A glutamate on one of the target's helices draws a small crowd: in the starting model, a binder serine hydrogen-bonds to it, an arginine pairs with its charge and a tyrosine leans against it. The target is a coil containing protein from Pontosvirinae, and the binder is a nanobody. Every structure and binding outcome here is computed, and none has been measured.

Target sequence: MFPNKHNAVFAKKMCMMSVYQLECEVRVCERQLKLPFLRKDTYDWGPGVGKYHYSHKTRMALVKCIPMWAERILLIEDYLPMAKLMED

Starting nanobody: EVQLVESGGGLVQPGGSLRLSCAASGFTFSYYSMSWVRQAPGKGLEWIGRIFIGGLVIYNPSLKSLVTISRDNSKNTLYLQMNSLRAEDTATYYCAKRKPGSYSWYDSPGNIYWGQGTTVTVSS

Co-folded model of the target and the binder:
């Protein structure tokens, strides 16, 4: 049972992903989970991109995504041990 | 079998600090996210936070500045550092491992394996 529709789609793809791809996806999810908790009103995206305002509205939109990203990590967590056994 | 053994509780004065430990066995510790929960006398479970397998920690917003969760995968040990303790932090503290098939990132009694707990009493 998947509370988020995007993760129902992801769960179908998961069986086709390598251990490396799954571990990369964990890193993607964790990066996304950090975003709502940045303290600055602006975020510097680095050279060539520059700073963008991290408005209250933008932060609240990111907070709404927290359950989806956290849920995805937990889906991977349940599958990853099996994926590792299969690649050995 | 999953075994979780909490330790490090005791009596501490308000404003004090305490580090709790959780020794885990019966599973490959590094493969799983881990959580801390607590239960004050006569109250339900309160979620403290979760450390994910990549190392990110997400905290209960009401506790975020007071606690730090960490882990040492080489020792199969989960830690909870608590600072600036208050009387309302008096509780039994449990480490928790999520049961497979539950995708709620908040922990509840039906969805976790948990230990016997370690009791923290904050009193002057």
């Amino acid at each position: 049972m998947f509370p988020n529709k995007h993760n129902a789609v992801f769960a179908k793809k998961m069986c086709m992903m390598s251990v490396y791809q799954l571990e990369c996806e964990v890193r993607v999810c964790e990066r996304q989970l950090k975003l709502p908790f940045l303290r600055k009103d602006t975020y510097d995206w680095g050279p060539g991109v520059g700073k963008y305002h991290y408005s209250h509205k933008t932060r609240m939109a990111l907070v709404k995504c927290i359950p989806m990203w956290a849920e995805r990590i937990l889906l991977i967590e349940d599958y990853l041990p099996m994926a590792k056994l299969m690649e050995d | 079998e999953v075994q979780l053994v909490e330790s490090g509780g005791g009596l501490v004065q308000p404003g004090g600090s305490l580090r709790l430990s959780c020794a885990a066995s019966g599973f490959t510790f590094s493969y799983y996210s881990m959580s801390w929960v607590r239960q004050a006398p006569g109250k339900g479970l309160e979620w403290i936070g979760r450390i994910f397998i990549g190392g990110l920690v997400i905290y209960n917003p009401s506790l975020k500045s007071l606690v730090t969760i960490s882990r040492d995968n080489s020792k199969n040990t989960l830690y909870l550092q608590m600072n600036s303790l208050r009387a309302e932090d008096t509780a039994t503290y449990y480490c928790a491992k999520r049961k497979p098939g539950s995708y709620s990132w908040y922990d509840s009694p039906g969805n976790i394996y948990w230990g016997q707990g370690t009791t923290v009493t904050v009193s002057s």

Numbering runs sequentially along each chain, with no antibody scheme. That glutamate is the target's E77, and its neighbors include the acidic D78 and a nonpolar stretch made of A70, I73, L74 and L75. Another helical segment supplies E30, L33 and K34. The nanobody meets this surface with its three binding loops, CDR1 to CDR3. Each round makes one or two swaps in the parent, meaning the best design so far.

## Round 1: positions 56 and 100

The binder takes L to A at position 56 and P to T at position 100. L56, in CDR2, rests against the target's E30, L33 and K34, while P100, in CDR3, only grazes D78.

The pair leaves the binder's predicted hold far looser than the parent's. The variant has no reliable placement on the target, so contacts cannot tell us which swap is responsible. Both are dropped.

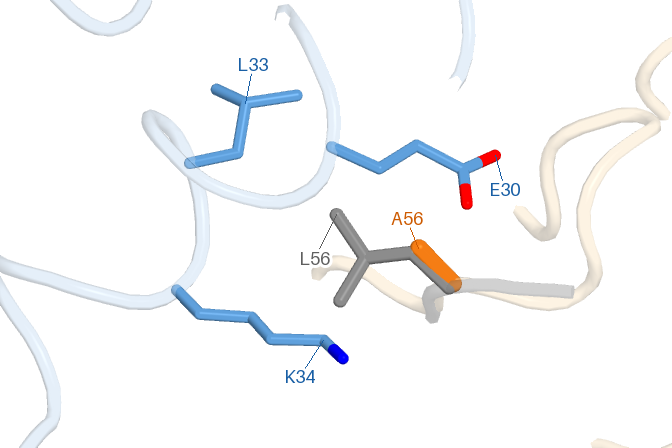
L to A at position 56, overlaid on the parent's pose, with the old side chain gray, the new one orange and target residues E30, L33 and K34 blue. Here and below, any dashes link polar atoms that lie close in one sampled model; the text counts only contacts that most of the models share.

## Round 2: position 103

The swap is Y to W at position 103, in CDR3. The tyrosine touches the target's F2, L74 and L75 and hydrogen-bonds to D78.

Predicted binding persists at about the parent's strength. The tryptophan lies against M1, P3 and L75 and hydrogen-bonds to the backbone of M1. One large aromatic seems to trade its contacts for an equivalent set, and the parent keeps Y103.

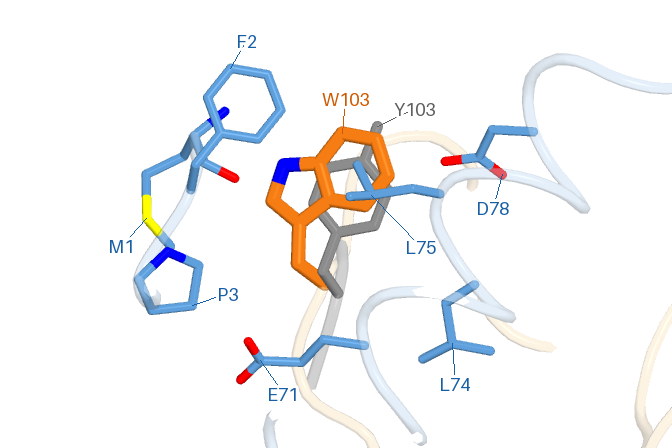
Y to W at position 103, with target residues M1, F2, P3, L74, L75 and D78.

## Round 3: positions 53 and 56

CDR2 gets I to R at position 53 and L to A at position 56. I53 sits against the target's V26, and L56 against E30, L33 and K34.

Per the model, binding moves sharply downward, and no trustworthy pose emerges. A charged arginine may be a poor partner for the nonpolar V26, though this pair cannot isolate that effect. The parent stays.

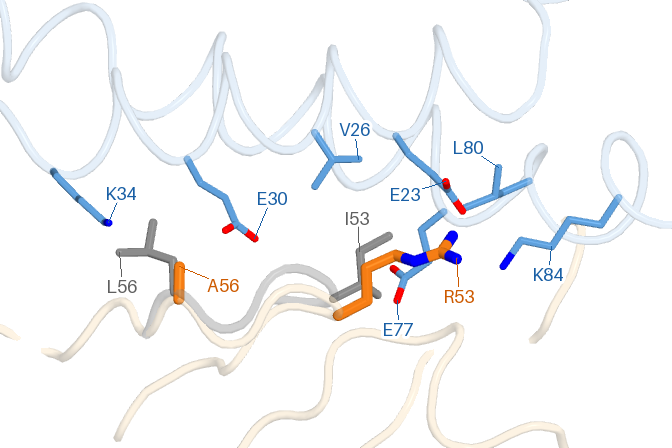
I to R at position 53 and L to A at position 56, overlaid on the parent's pose near target residues V26, E30 and K34.

## Round 4: positions 58 and 98

This round combines I to F at position 58, in CDR2, with R to Y at position 98, in CDR3. I58 touches the target's F37. R98 forms salt bridges with E77 and D78, lies against L74 and hydrogen-bonds to its backbone.

Set against the parent, the variant's computed binding is far inferior, and it is discarded. Its pose is uncertain. Losing a positive charge beside the acidic pair is a plausible cause, although the bulkier F58 could contribute.

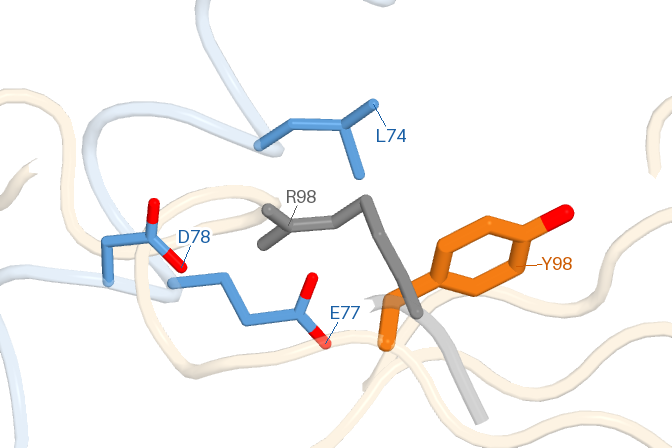
R to Y at position 98, overlaid on the parent's pose near target residues L74, E77 and D78.

## Round 5: positions 50 and 103

Next come R to I at position 50, in CDR2, and Y to M at position 103. Both old residues touch the target's L74, and Y103 also reaches F2, L75 and D78.

Following these swaps, the modelled complex shows badly impaired binding, with no dependable geometry. Changing both neighbors of L74 may undo the packing around it. Neither swap is kept.

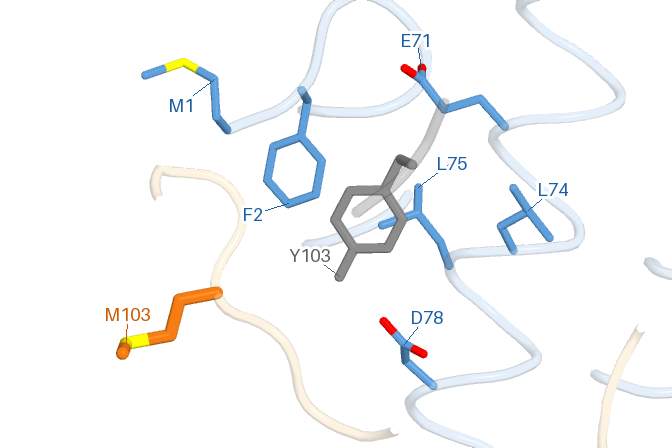
Y to M at position 103, overlaid on the parent's pose near target residues F2, L74, L75 and D78.

## Round 6: position 32

In CDR1, the swap is Y to M at position 32, where the tyrosine leans on the target's E77.

This leaves the predicted hold about as it was. Methionine only brushes E77, but the binder's Y31 gains contact with the target's L80, and its I53 with E77. Those gains may offset the missing ring. The parent keeps Y32.

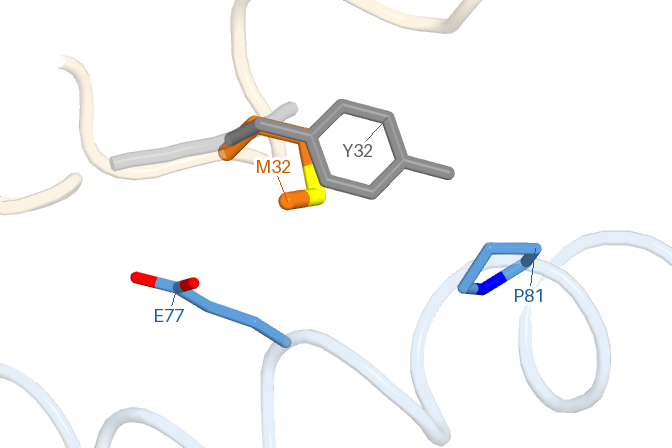
Y to M at position 32, with target residues E77 and P81.

## Round 7: positions 52 and 103

The swaps are F to S at position 52 and Y to H at position 103. F52, in CDR2, covers the target's A70 and I73, while Y103 lies across F2, L74 and L75 and bonds to D78.

The expected strength of binding shrinks greatly, and the model cannot settle on a pose. Smaller, more polar side chains probably cover this greasy surface poorly, though their separate effects are unknown. The parent stands.

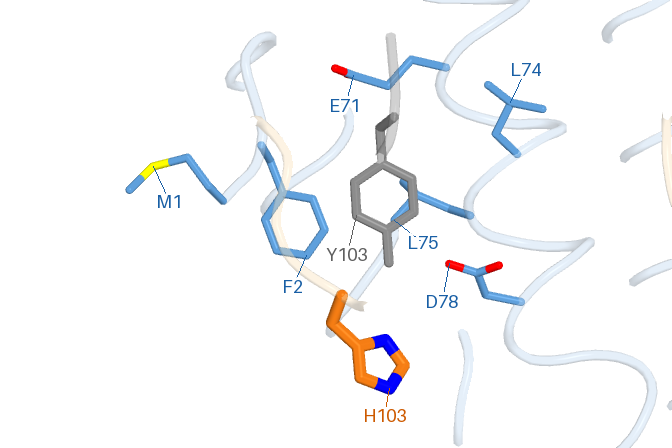
Y to H at position 103, overlaid on the parent's pose near target residues F2, L74, L75 and D78.

## Round 8: positions 98 and 105

CDR3 receives R to P at position 98 and W to Y at position 105. R98 pairs with the target's E77 and D78, and W105 rests on I66 and A70.

Per the model, binding moves downward, and the new contacts are too uncertain to read. Proline cannot form salt bridges and restricts the backbone, so it is a reasonable suspect, but Y105 may share the blame. Both are dropped.

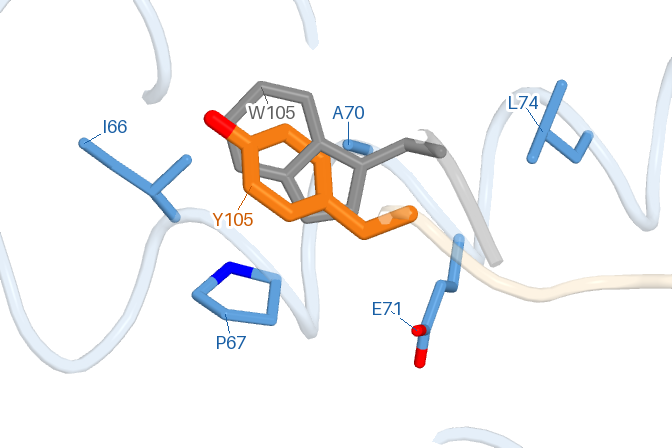
W to Y at position 105, with target residues I66, P67 and A70.

## Round 9: positions 56 and 57

Here L to A at position 56 comes with V to T at position 57. L56 touches the target's E30, L33 and K34, while its CDR2 neighbor V57 makes no lasting contact.

Set against the parent, the variant's predicted binding is superior, and it becomes the new parent. A56 touches E30 and makes a backbone hydrogen bond to it, T57 stays off the target, and the binder's F52 now also reaches E30 and L33. The shorter side chain may let CDR2 settle closer.

Since alanine is tolerated here, suspicion for rounds 1 and 3 shifts toward T100 and R53, unless T57 is compensating for it.

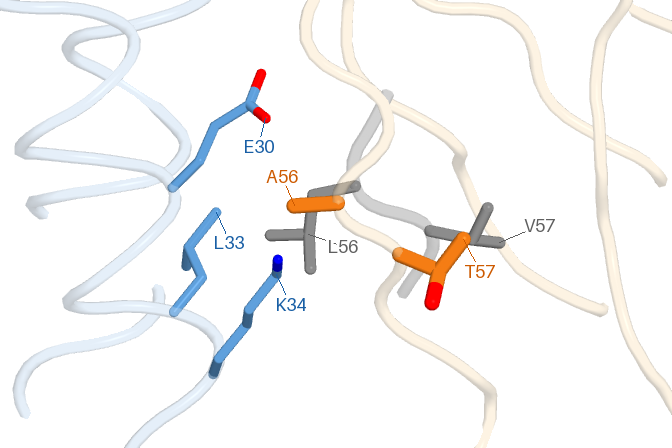
L to A at position 56 and V to T at position 57, with target residues E30, L33 and K34.

## Round 10: position 105

The swap is W to I at position 105. In this parent, the tryptophan lies against the target's I66 and P67.

Following the swap, the modelled complex shows improved binding, and I105 is carried forward. It contacts P67 and A70. A compact, branched side chain probably fits beside these small residues more neatly than a broad ring does.

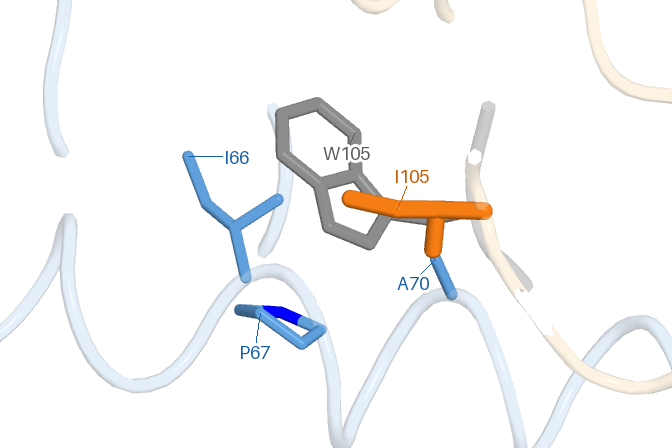
W to I at position 105, with target residues I66, P67 and A70.

## Round 11: positions 55 and 109

The binder takes G to D at position 55, in CDR2, and P to A at position 109, in CDR3. G55 makes a backbone hydrogen bond to the target's E30, while P109 has no consistent contact.

The pair leaves the predicted hold far looser, with no credible pose, and is rejected. An aspartate so near E30 would likely be repelled, though removing the proline could also reshape CDR3.

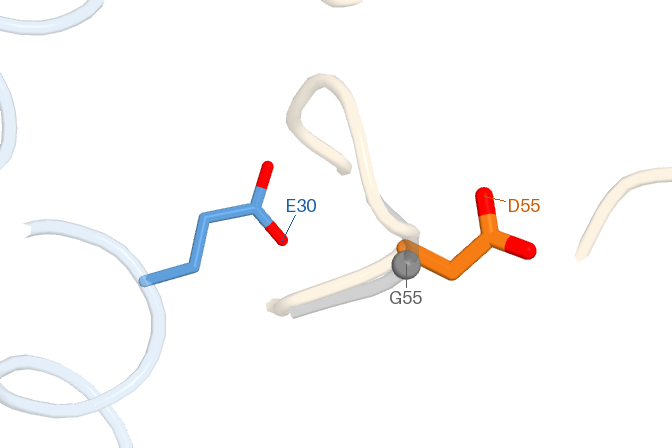
G to D at position 55, overlaid on the parent's pose near target residue E30.

## Round 12: positions 98 and 103

This round pairs R to Y at position 98 with Y to K at position 103. R98 bridges to the target's E77 and D78. Y103 now touches P3, L74 and L75 and hydrogen-bonds to D78.

Computed binding strength shrinks steeply, and the binder's placement becomes unreliable. A positive charge and an aromatic ring are still present, which suggests that their locations matter. The parent is unchanged.

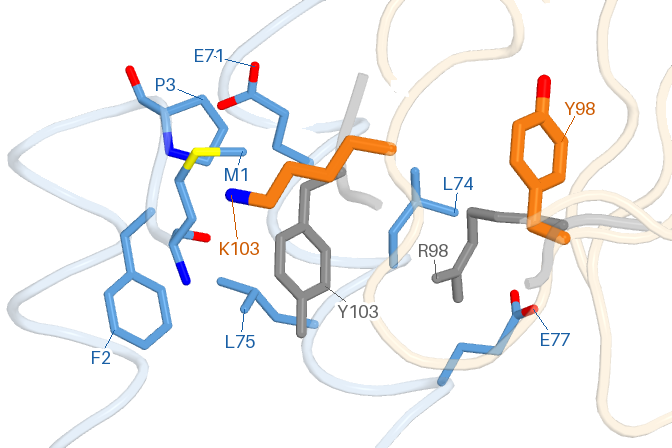
R to Y at position 98 and Y to K at position 103, overlaid on the parent's pose near target residues P3, L74, L75 and E77.

## Round 13: positions 52 and 104

The swaps are F to Y at position 52 and S to R at position 104. F52 nestles among the target's E30, L33, A70 and I73, while S104, in CDR3, skims L74.

Per the model, binding moves far downward, leaving no clear pose to inspect. The added hydroxyl may not suit that largely nonpolar spot, or the long arginine may crowd L74. Neither is kept.

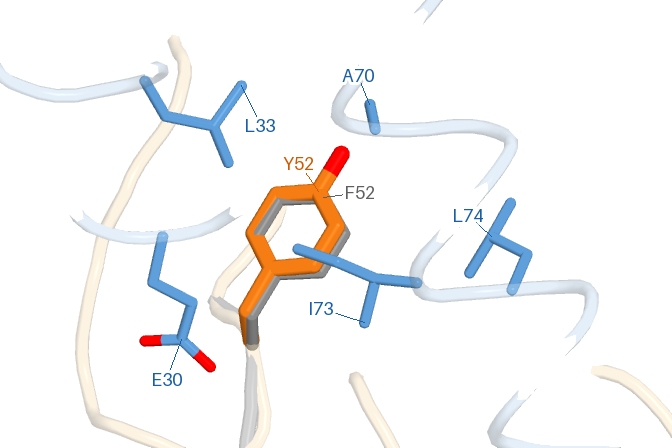
F to Y at position 52, overlaid on the parent's pose near target residues E30, L33, A70 and I73.

## Round 14: position 52

F to H at position 52 comes alone, replacing the ring that touches the target's E30, L33, A70 and I73.

Compared with the parent, predicted binding is far inferior, and no convincing pose forms. This time the loss belongs to one swap. Histidine is aromatic but smaller and more polar, so the site appears to need phenylalanine's hydrophobic bulk. F52 stays.

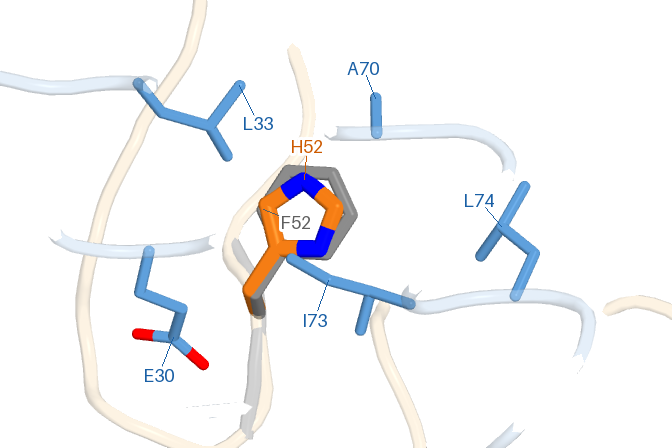
F to H at position 52, overlaid on the parent's pose near target residues E30, L33, A70 and I73.

## Round 15: positions 54 and 110

The binder gets G to H at position 54, in CDR2, and G to E at position 110, in CDR3. G54 makes a backbone hydrogen bond to the target's E30, and G110 has no regular partner on the target.

Following these swaps, the computed complex shows improved binding, and both enter the parent. H54 keeps the backbone bond and lies against R27 and E30, while the binder's A56 gains contact with L33. The added packing is a likely explanation, although E110, still off the interface, could help indirectly.

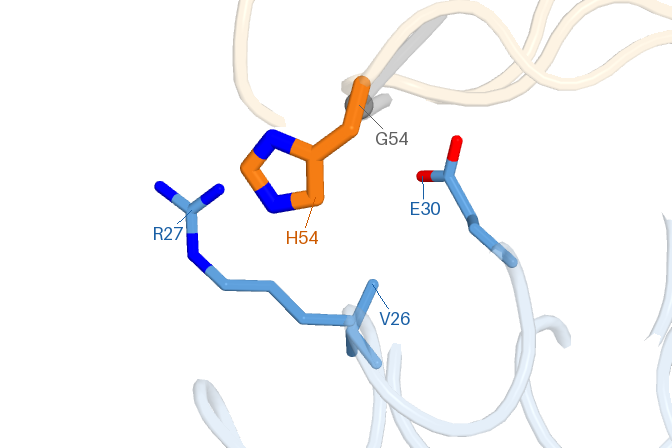
G to H at position 54, with target residues V26, R27 and E30.

## Round 16: position 101

The swap is G to L at position 101, in CDR3, where glycine makes a backbone hydrogen bond to the target's D78.

This leaves the predicted hold much as it was. Leucine keeps that bond and adds no contacts, while the binder's Y103 loses its hydrogen bond and packing with D78. As in round 2, that tyrosine bond looks dispensable. The parent keeps G101.

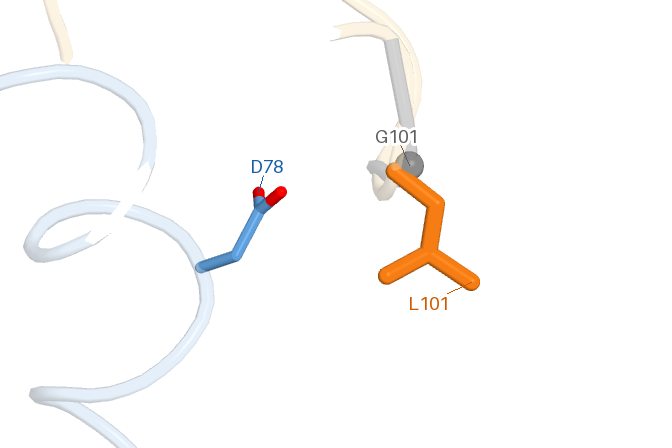
G to L at position 101, with target residue D78.

## What this target wants

The best design is the one from round 15, predicted to bind far better than the start. It carries G to H at position 54, L to A at position 56, V to T at position 57, W to I at position 105 and G to E at position 110.

Final nanobody: EVQLVESGGGLVQPGGSLRLSCAASGFTFSYYSMSWVRQAPGKGLEWIGRIFIHGATIYNPSLKSLVTISRDNSKNTLYLQMNSLRAEDTATYYCAKRKPGSYSIYDSPENIYWGQGTTVTVSS

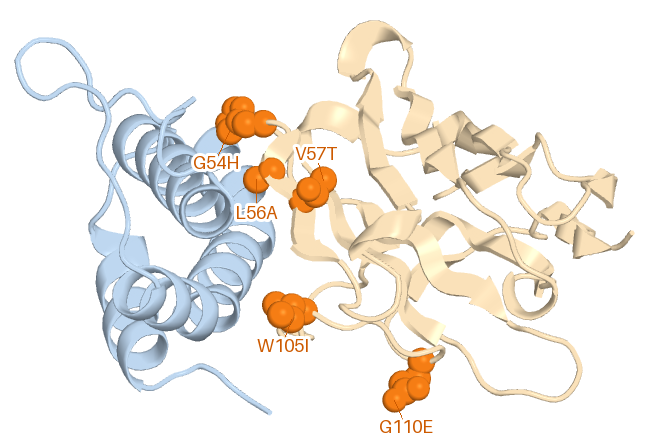
The whole final complex, with the target pale blue, the binder pale orange and side chains that differ from the start as orange spheres.

In CDR2, the predictions favor phenylalanine at position 52, spanning the target's L33, A70 and I73. Binder residues 53 to 56 then offer backbone hydrogen bonds to the target's E30. Histidine at 54 and a small residue at 56 suit this arrangement, though each arrives with a companion swap.

In CDR3, they favor arginine at 98 facing the target's E77 and D78, a large aromatic at 103 over L75, and a compact hydrophobic residue at 105 against P67 and A70. CDR1 adds hydrogen bonds from S33 to E77, a pairing left untested. Binder positions 32 and 101 each tolerate the one alternative tried.

The clearest thing to avoid is a smaller, more polar residue at 52. With less certainty, because the evidence comes from paired swaps, the predictions also disfavor losing the charge at 98, the large ring at 103 or the proline at 100, and placing arginine at 53 or an acid at 55.